Substitutions in a minibinder against a 2Fe-2S iron-sulfur protein

The target is a 2Fe-2S iron-sulfur cluster-binding protein from Streptomycetaceae.

Target sequence: MTGQAHVTAADGNTRTVPVRYGVKLMPELRSARVGVVGMCGGNAACGTCHVYVSPSWLGALKAPGTDEADMLDELESRSPQSRLACQIAFGPELDGIELAVAPHD

Starting binder sequence: GKNYVESSEGFNYFSKSLLRLIANTMRRSGVSEEKVEEIIRLHERVEGEARSVEELFRRMKEVVRRKMAGEPQFDLEQFMRMMDQMYENFRDFQ

The two are predicted to dock like this:
Amino acid sequence: MTGQAHVTAADGNTRTVPVRYGVKLMPELRSARVGVVGMCGGNAACGTCHVYVSPSWLGALKAPGTDEADMLDELESRSPQSRLACQIAFGPELDGIELAVAPHD
Amino acid sequence: GKNYVESSEGFNYFSKSLLRLIANTMRRSGVSEEKVEEIIRLHERVEGEARSVEELFRRMKEVVRRKMAGEPQFDLEQFMRMMDQMYENFRDFQ
């Protein structure tokens, strides 16, 4: 089953990206060409899937694990809205999630 | 695009991201901070000398292979595959 993410891409344009339930956001965002590189494939090790999640959606997410939190702390553009898209499992509770691609740093 | 992948911005992004992957994987595997610091110093040297992402990647693979071969807790072959995947993902970025 498929829901939607509303993504402000690296070019500043907001796009609606279809996302399959039960998968991580990162592969779907990379395939949608919104500006997520996702180099390391989901290990929270390289920081290239950094996104900002709209404040209204942060409460729907599980808290970051230690590896994610440590990686986010290495990023200059980190903010309270920062998450790694490879660590967000998409499901019905996140359908309509609003997020933006973070700068490449 | 292809312009980004070949740009100085793309080089810097790949270089930082590669070092993060290497250092974090070493730390999570229990490798000593002394060895992590040695890898960081070698990366700084290779980064300053390399003329392309391909050269940086190739040389850093050699550094990791040489320096980590004797670390029993570090799965070197799996990590080489992770590095290869990282390079492919970067090169395919549009």

All structures and binding effects described here are computed rather than measured, so experiments could tell a different story.

The first mutant carries Arg20→Gly in helix 2 of the binder and is predicted to be strongly deleterious relative to the starting design, our initial reference. Arginine lies against target Cys46 and Met71 and hydrogen-bonds to the backbone of target Asp105, whereas glycine only grazes target Ala45. Binder Asn24 also loses its hydrogen bond to target Glu74. The long side chain probably matters for its reach, and glycine may loosen the helix too. Arg20 stays.

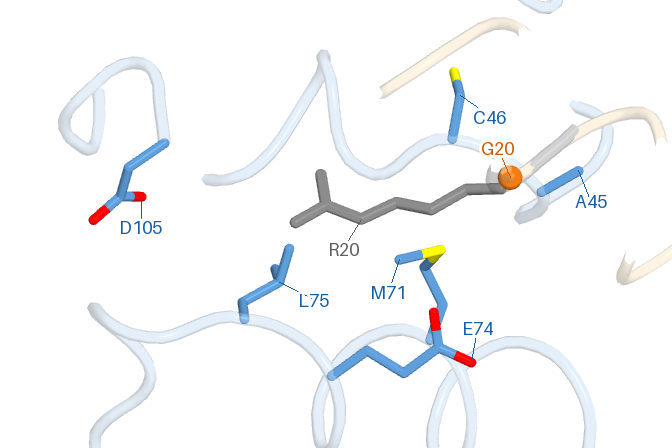
Arg20→Gly, with the old side chain in gray, the new residue in orange and target residues, including Ala45, Cys46, Met71 and Asp105, in blue. These views use one predicted model apiece and draw its polar contacts as dashes; the discussion ignores those that don't recur across predictions.

Combining Tyr13→Glu in helix 2 with Gln85→Trp and Met86→Leu in helix 5 gives a large predicted loss. In the reference, Tyr13 spans target Val37, Met39, Thr48, His104 and Asp105, while Met86 and, marginally, Gln85 meet target Met39. The mutant cannot be placed reliably on the target, so its contacts are unknown. Trading a broad ring for a negative charge near an aspartate is a plausible cause, but the substitutions cannot be separated.

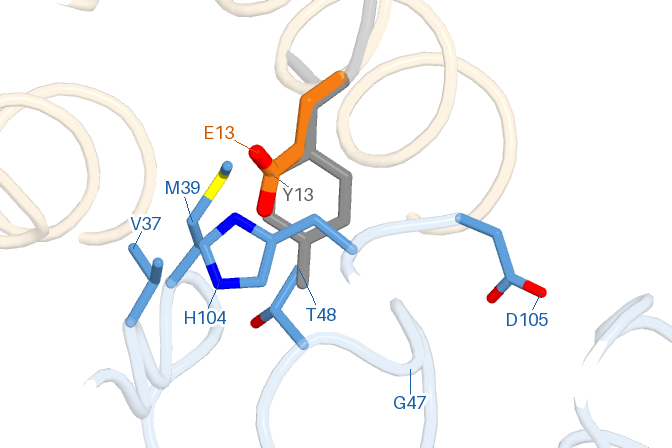
Tyr13→Glu, with the mutant superimposed on the earlier design's pose, near target Val37, Met39, Thr48, His104 and Asp105.

Lys16→Glu, in helix 2, is disfavored by the calculation. The lysine only brushes target Asp105, and the glutamate makes no lasting contact. With so little direct contact at stake, charge is the likelier explanation: electrostatic forces act at a distance, and the nearby aspartate would repel a glutamate.

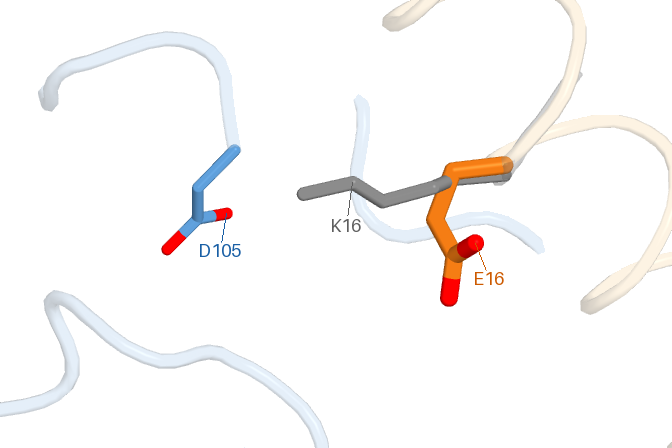
Lys16→Glu beside target Asp105.

Leu21→Tyr, also in helix 2, is predicted to be beneficial. The hydrogen bond between this residue's backbone and that of target Ala45 persists, and the ring now rests against target Cys40 and Ala45, apparently covering surface that leucine leaves unused. Elsewhere, binder Met86 reaches target Cys40 and binder Phe93 reaches target Val36, although binder Tyr13 leaves target Met39. This mutant becomes the reference.

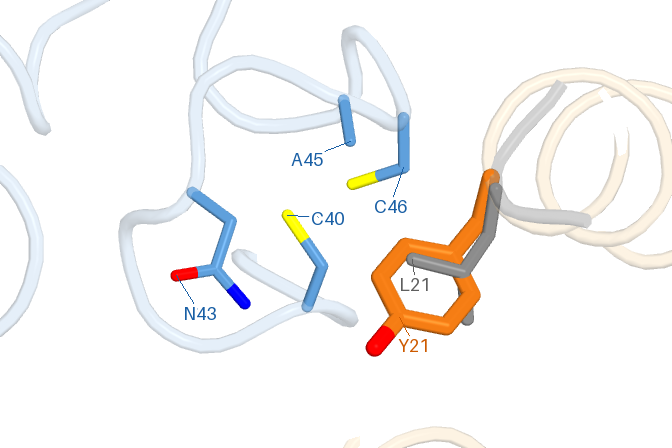
Leu21→Tyr with target Cys40, Asn43, Ala45 and Cys46.

The next mutant joins Phe14→Tyr and Ser17→Ala in helix 2 with Phe93→Tyr in helix 5, and the calculation favors it. Tyr14 keeps target Met39 and adds target Val37. Ala17 touches target Met39 more lightly than serine does, and binder Phe57 in helix 4 now meets that methionine. Tyr93 retains target Val36 and Val37 but exchanges target Gly35 and His104 for target Arg30 and Arg33, hydrogen-bonding to the latter through its own backbone. Tyrosine's polar tip may suit a site where valines border arginines, though no single substitution can take the credit. All three join Tyr21 in the new reference.

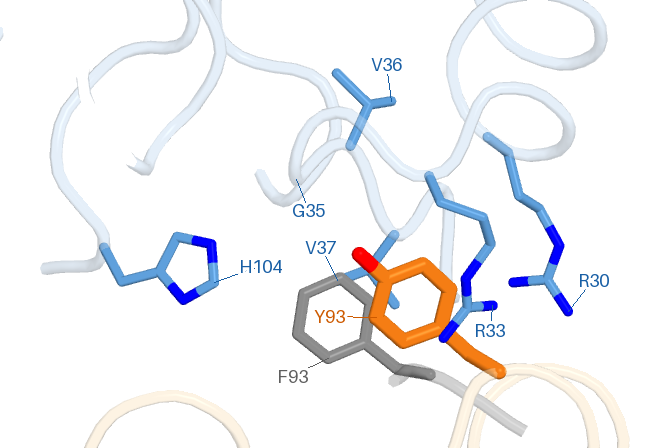
Phe93→Tyr among target Arg30, Arg33, Gly35, Val36, Val37 and His104.

Together, Tyr21→His, Arg27→Val and Phe57→Met are expected to hurt. His21 preserves the tyrosine's contacts with target Cys40 and Ala45. In helix 2, Val27 gives up a faint contact with target Glu74, and in helix 4, Met57 no longer holds target Met39. Binder Asn89 and Tyr93 also disengage from target Arg30, so the cost may be spread over several small changes. The reference is unchanged.

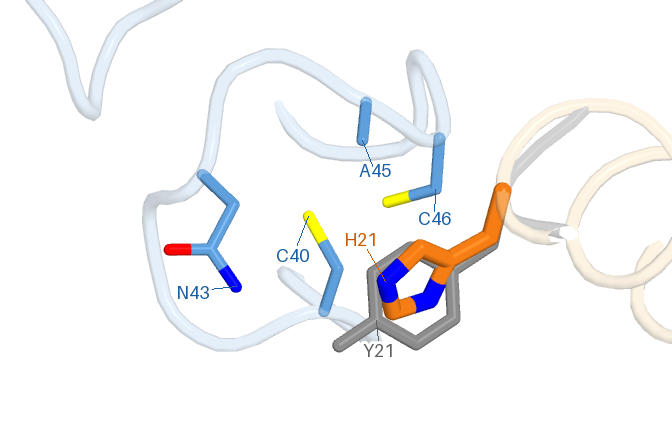
Tyr21→His with target Cys40, Asn43, Ala45 and Cys46.

A mutant with Lys16→Leu and Arg28→Tyr in helix 2 and Asn89→Ala in helix 5 is strongly disfavored by the calculation. In the current reference, Lys16 forms a salt bridge with target Glu76, as Arg28 does with target Asp67, and neither survives. Tyr28 still hydrogen-bonds to the target backbone at Ala44 but no longer at Asn43. Ala89 loses the hydrogen bonds to target Arg30 and the backbone of target Met39. Removing these polar links together probably leaves charges and backbone groups on the target without good partners.

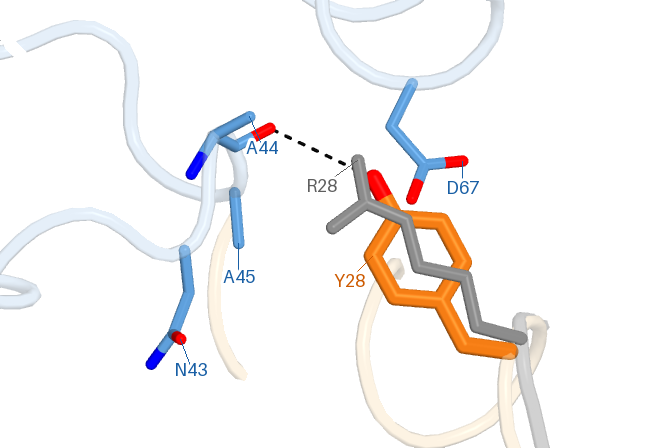
Arg28→Tyr with target Asn43, Ala44, Ala45 and Asp67.

Phe90→Met, in helix 5, is predicted to be neutral. Either side chain sits against target Met39, which suggests that this position supplies hydrophobic surface and has no particular need for a ring. Binder Met86 gains contact with target Cys40 and binder Tyr93 hydrogen-bonds to the backbone of target Gly35, without a net advantage. The reference keeps Phe90.

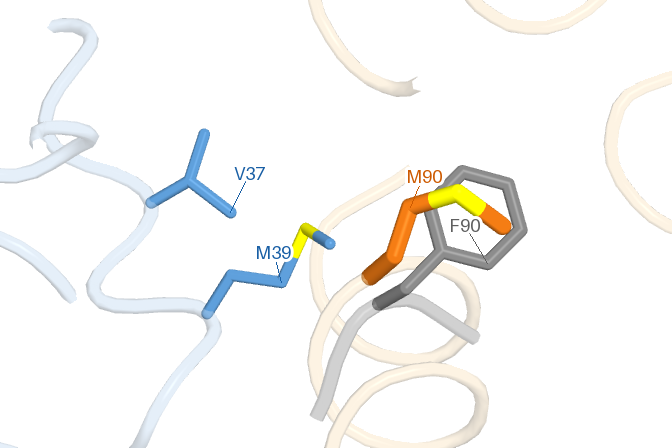
Phe90→Met beside target Val37 and Met39.

Tyr4→Leu in helix 1, made with Asn89→Leu and Tyr93→Phe, brings a predicted loss. Leu4 gives up both the hydrogen bond and the packing that tyrosine offers target His104. Leu89 still touches target Arg30 and Met39 but hydrogen-bonds to neither. Phe93 shifts from the target arginines back to target Gly35 and His104. Each substitution removes a polar group, suggesting that nonpolar contact alone is a poor replacement for this set.

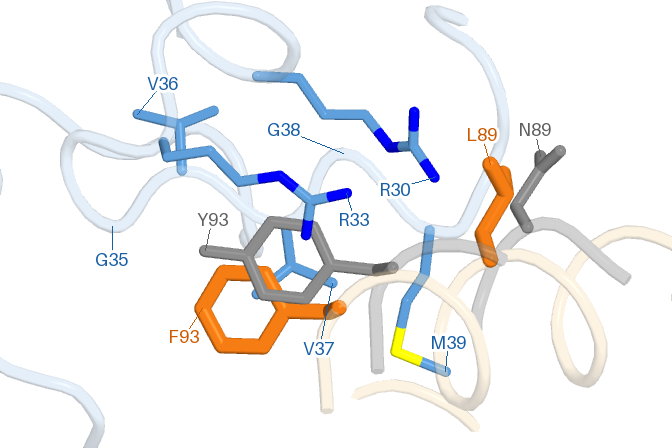
Tyr93→Phe and Asn89→Leu with target Arg30, Arg33 and the stretch from Gly35 to Met39.

Tyr13→Ile, Arg20→Trp and Tyr21→Asn, all in helix 2, are jointly predicted to be strongly deleterious. Ile13 keeps target His104 but loses target Thr48 and Asp105. Trp20 makes broad contact, including target Cys46, Met71 and Leu75, yet lacks the arginine's hydrogen bond to the backbone of target Cys46. Asn21 stays on target Ala45 but loses target Cys40. Extra bulk at position 20 seems unable to make up for the missing hydrogen bond and the smaller side chains at 13 and 21.

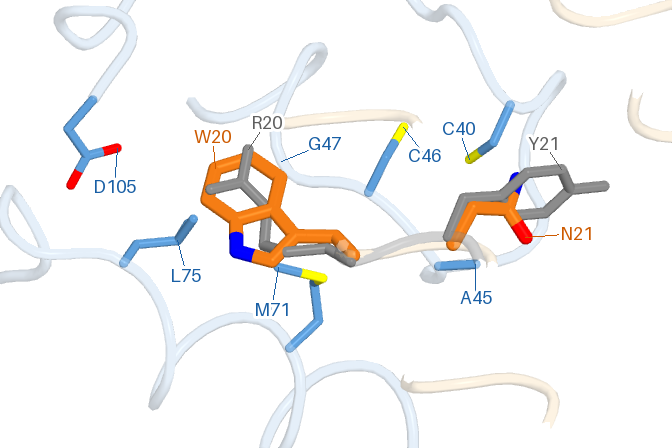
Arg20→Trp and Tyr21→Asn with target residues including Cys40, Ala45, Cys46, Met71 and Leu75.

With Tyr14→Arg, Phe57→Leu and Phe90→Pro, the predicted loss is large. All three positions border target Met39. Arg14 still reaches it but loses target Val37, Leu57 only skims it, and Pro90 has no stable contact. Proline lacks the backbone hydrogen that helices rely on and may distort helix 5, which would fit the loss of hydrogen bonds from neighboring binder Asn89 to the target. A charge at position 14, facing nonpolar residues, could add to the cost.

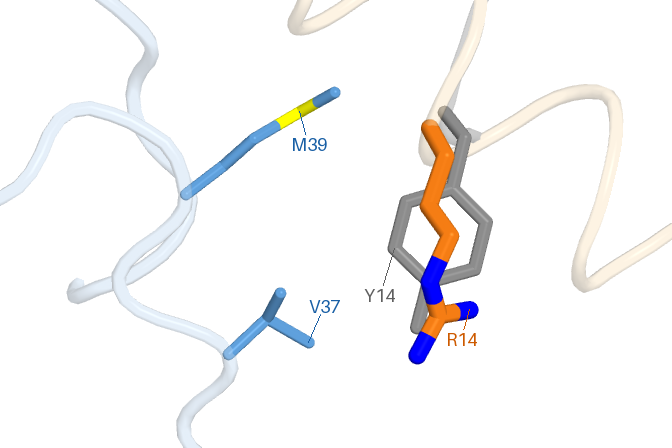
Tyr14→Arg beside target Val37 and Met39.

On its own, Phe57→Leu is expected to make little difference. Leucine lets go of target Met39, while binder Tyr13 picks up target Val37 and Met39, perhaps in compensation. The ring at position 57 therefore looks dispensable, pointing to Arg14, Pro90 or the combination as the source of the preceding loss. Phe57 remains in the reference.

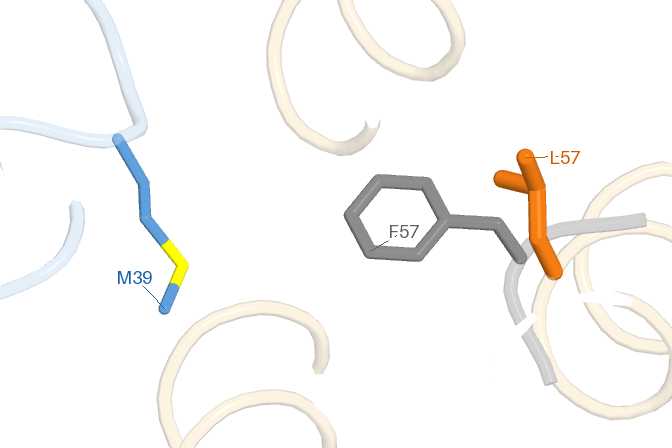
Phe57→Leu beside target Met39.

Tyr21→Trp comes out neutral in the calculation. Tryptophan covers target Cys40 and Ala45 as tyrosine does, and the backbone hydrogen bond remains. It also reaches target Cys46, but binder Arg20 loses its packing there, so the larger ring may simply take over a neighbor's surface. Tyr21 is retained.

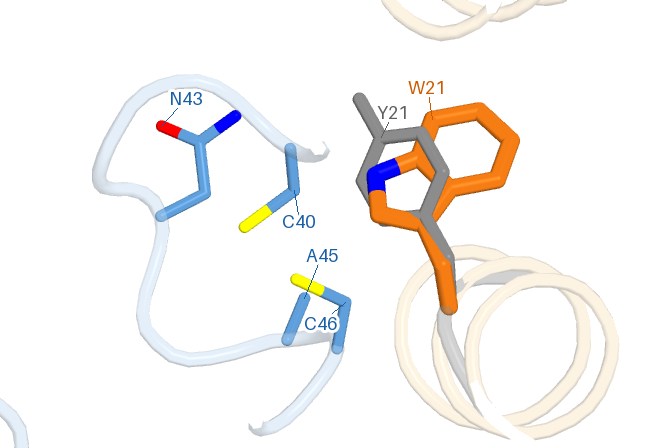
Tyr21→Trp with target Cys40, Asn43, Ala45 and Cys46.

Arg27→Leu and Phe57→Tyr, together with Gln94→Asn in the binder's terminal loop, are predicted to be deleterious. Leu27 loses a glancing contact with target Glu74, Tyr57 loses target Met39, and Asn94 skims target Arg33 much as glutamine does. Binder Tyr93 also stops packing against target Arg30 and Arg33. Both mutants that replace Arg27 are disfavored, hinting that its charge is useful, but neither tests it alone.

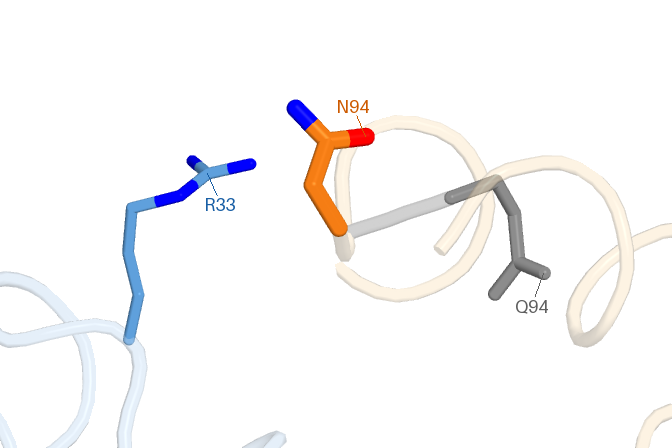
Gln94→Asn near target Arg33, with the old binder superimposed on the new pose.

For Lys16→Ile, the prediction is essentially no change. The salt bridge to target Glu76 disappears, and isoleucine only grazes target Asp105. Meanwhile binder Arg20 forms a salt bridge with target Glu74, which may offset the loss. Taken with Lys16→Glu, this suggests that position 16 can do without a positive charge but is poorly suited to a negative one. The reference keeps its lysine.

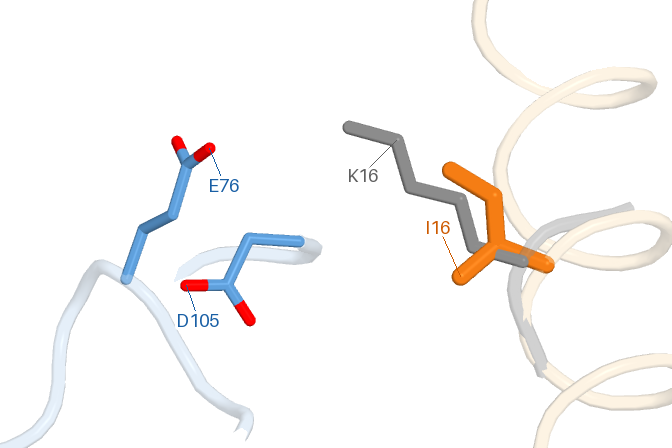
Lys16→Ile with target Glu76 and Asp105.

The calculation strongly disfavors the combination of Tyr14→Arg, Tyr21→Trp and Tyr93→Arg. Trp21 makes the same contacts as in its neutral single mutant, so suspicion falls on the arginines. Arg14 again loses target Val37. Arg93 abandons target Arg33, Val36 and Val37 and brings its charge close to target Arg30, where repulsion is likely. Binder Asn89 also loses interactions with target Arg30 and Met39.

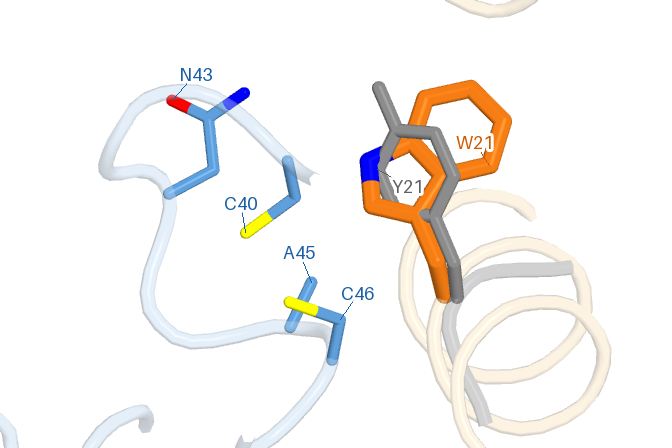
Tyr21→Trp in the combined mutant, with target Cys40, Asn43, Ala45 and Cys46.

Phe90→Leu is expected neither to help nor to hurt. Like phenylalanine and methionine, leucine nestles against target Met39. Three differently shaped side chains thus serve about equally, strengthening the inference that position 90 mainly needs a nonpolar residue compatible with a helix. The substitution is not carried forward.

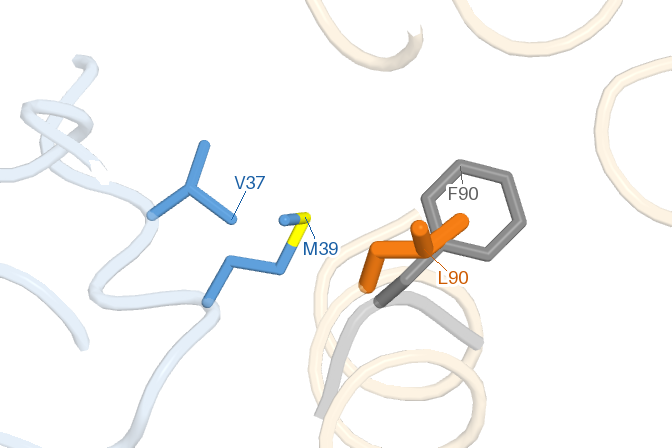
Phe90→Leu beside target Val37 and Met39.

Tyr93→Lys alone produces a large predicted loss. Tyrosine lies across target Arg30, Arg33, Val36 and Val37, whereas lysine finds no steady partner. A flexible, positively charged chain probably covers the valines poorly and is repelled by the arginines. This isolates position 93 as important and supports the suspicion about Arg93 in the earlier combination.

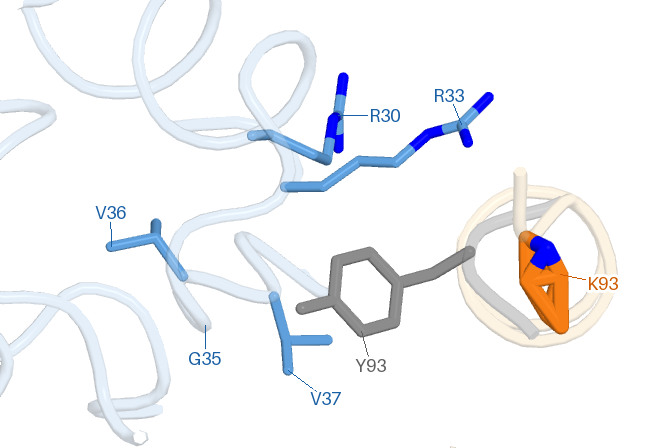
Tyr93→Lys among target Arg30, Arg33, Gly35, Val36 and Val37.

Tyr4→Thr, Tyr13→Met and Tyr14→His together are expected to hurt considerably. Thr4 no longer engages target His104. Met13 keeps that histidine and gains target Val37 but loses target Thr48 and Asp105, while His14 retains only target Met39. In helix 5, binder Phe90 and Tyr93 lose packing as well. The three tyrosines may collectively brace this side of the interface, although their individual shares are unresolved.

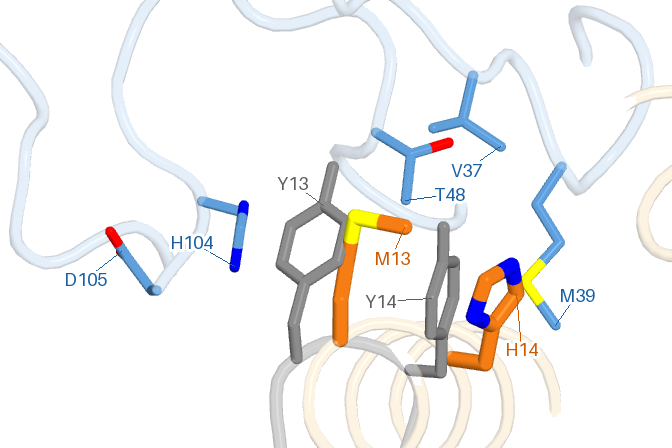
Tyr13→Met and Tyr14→His with target Val37, Met39, Thr48, His104 and Asp105.

The best design overall carries Leu21→Tyr, Phe14→Tyr, Ser17→Ala and Phe93→Tyr. It represents a large predicted gain over the start, and its interface is modelled with confidence.

Final binder sequence: GKNYVESSEGFNYYSKALLRYIANTMRRSGVSEEKVEEIIRLHERVEGEARSVEELFRRMKEVVRRKMAGEPQFDLEQFMRMMDQMYENFRDYQ

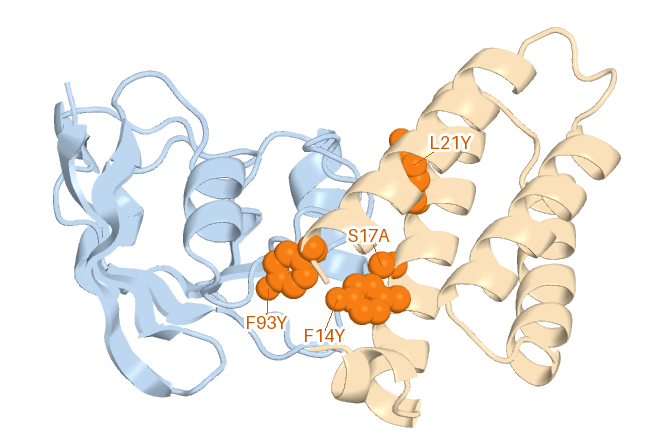
The final complex, with the target in pale blue, the binder in pale orange and side chains that differ from the start as orange spheres.

The predictions favor a binder whose helices 2 and 5 cover the target loop from Val36 to Cys46 with aromatic and nonpolar side chains. Binder position 21 does best with a large ring, tyrosine or tryptophan, over target Cys40 and Ala45. Position 93 suits an uncharged aromatic residue between the target's valines and arginines, with tyrosine favored in the company of binder Tyr14 and Ala17. Around target Met39, binder Tyr14 and Met86 provide cover, position 90 accepts phenylalanine, methionine or leucine, and position 57 accepts phenylalanine or leucine.

Around that patch, the predictions favor side chains that reach the target's backbone and acidic residues. Binder Arg20 has direct support from a single substitution. The case for binder Arg28 and Asn89, and for binder Tyr4 and Tyr13 against target His104, rests on combined mutants. The calculations argue against glycine at binder position 20, a negative charge at 16 and a positive charge at 93, and, less certainly, against glutamate at 13, arginine at 14 and proline at 90.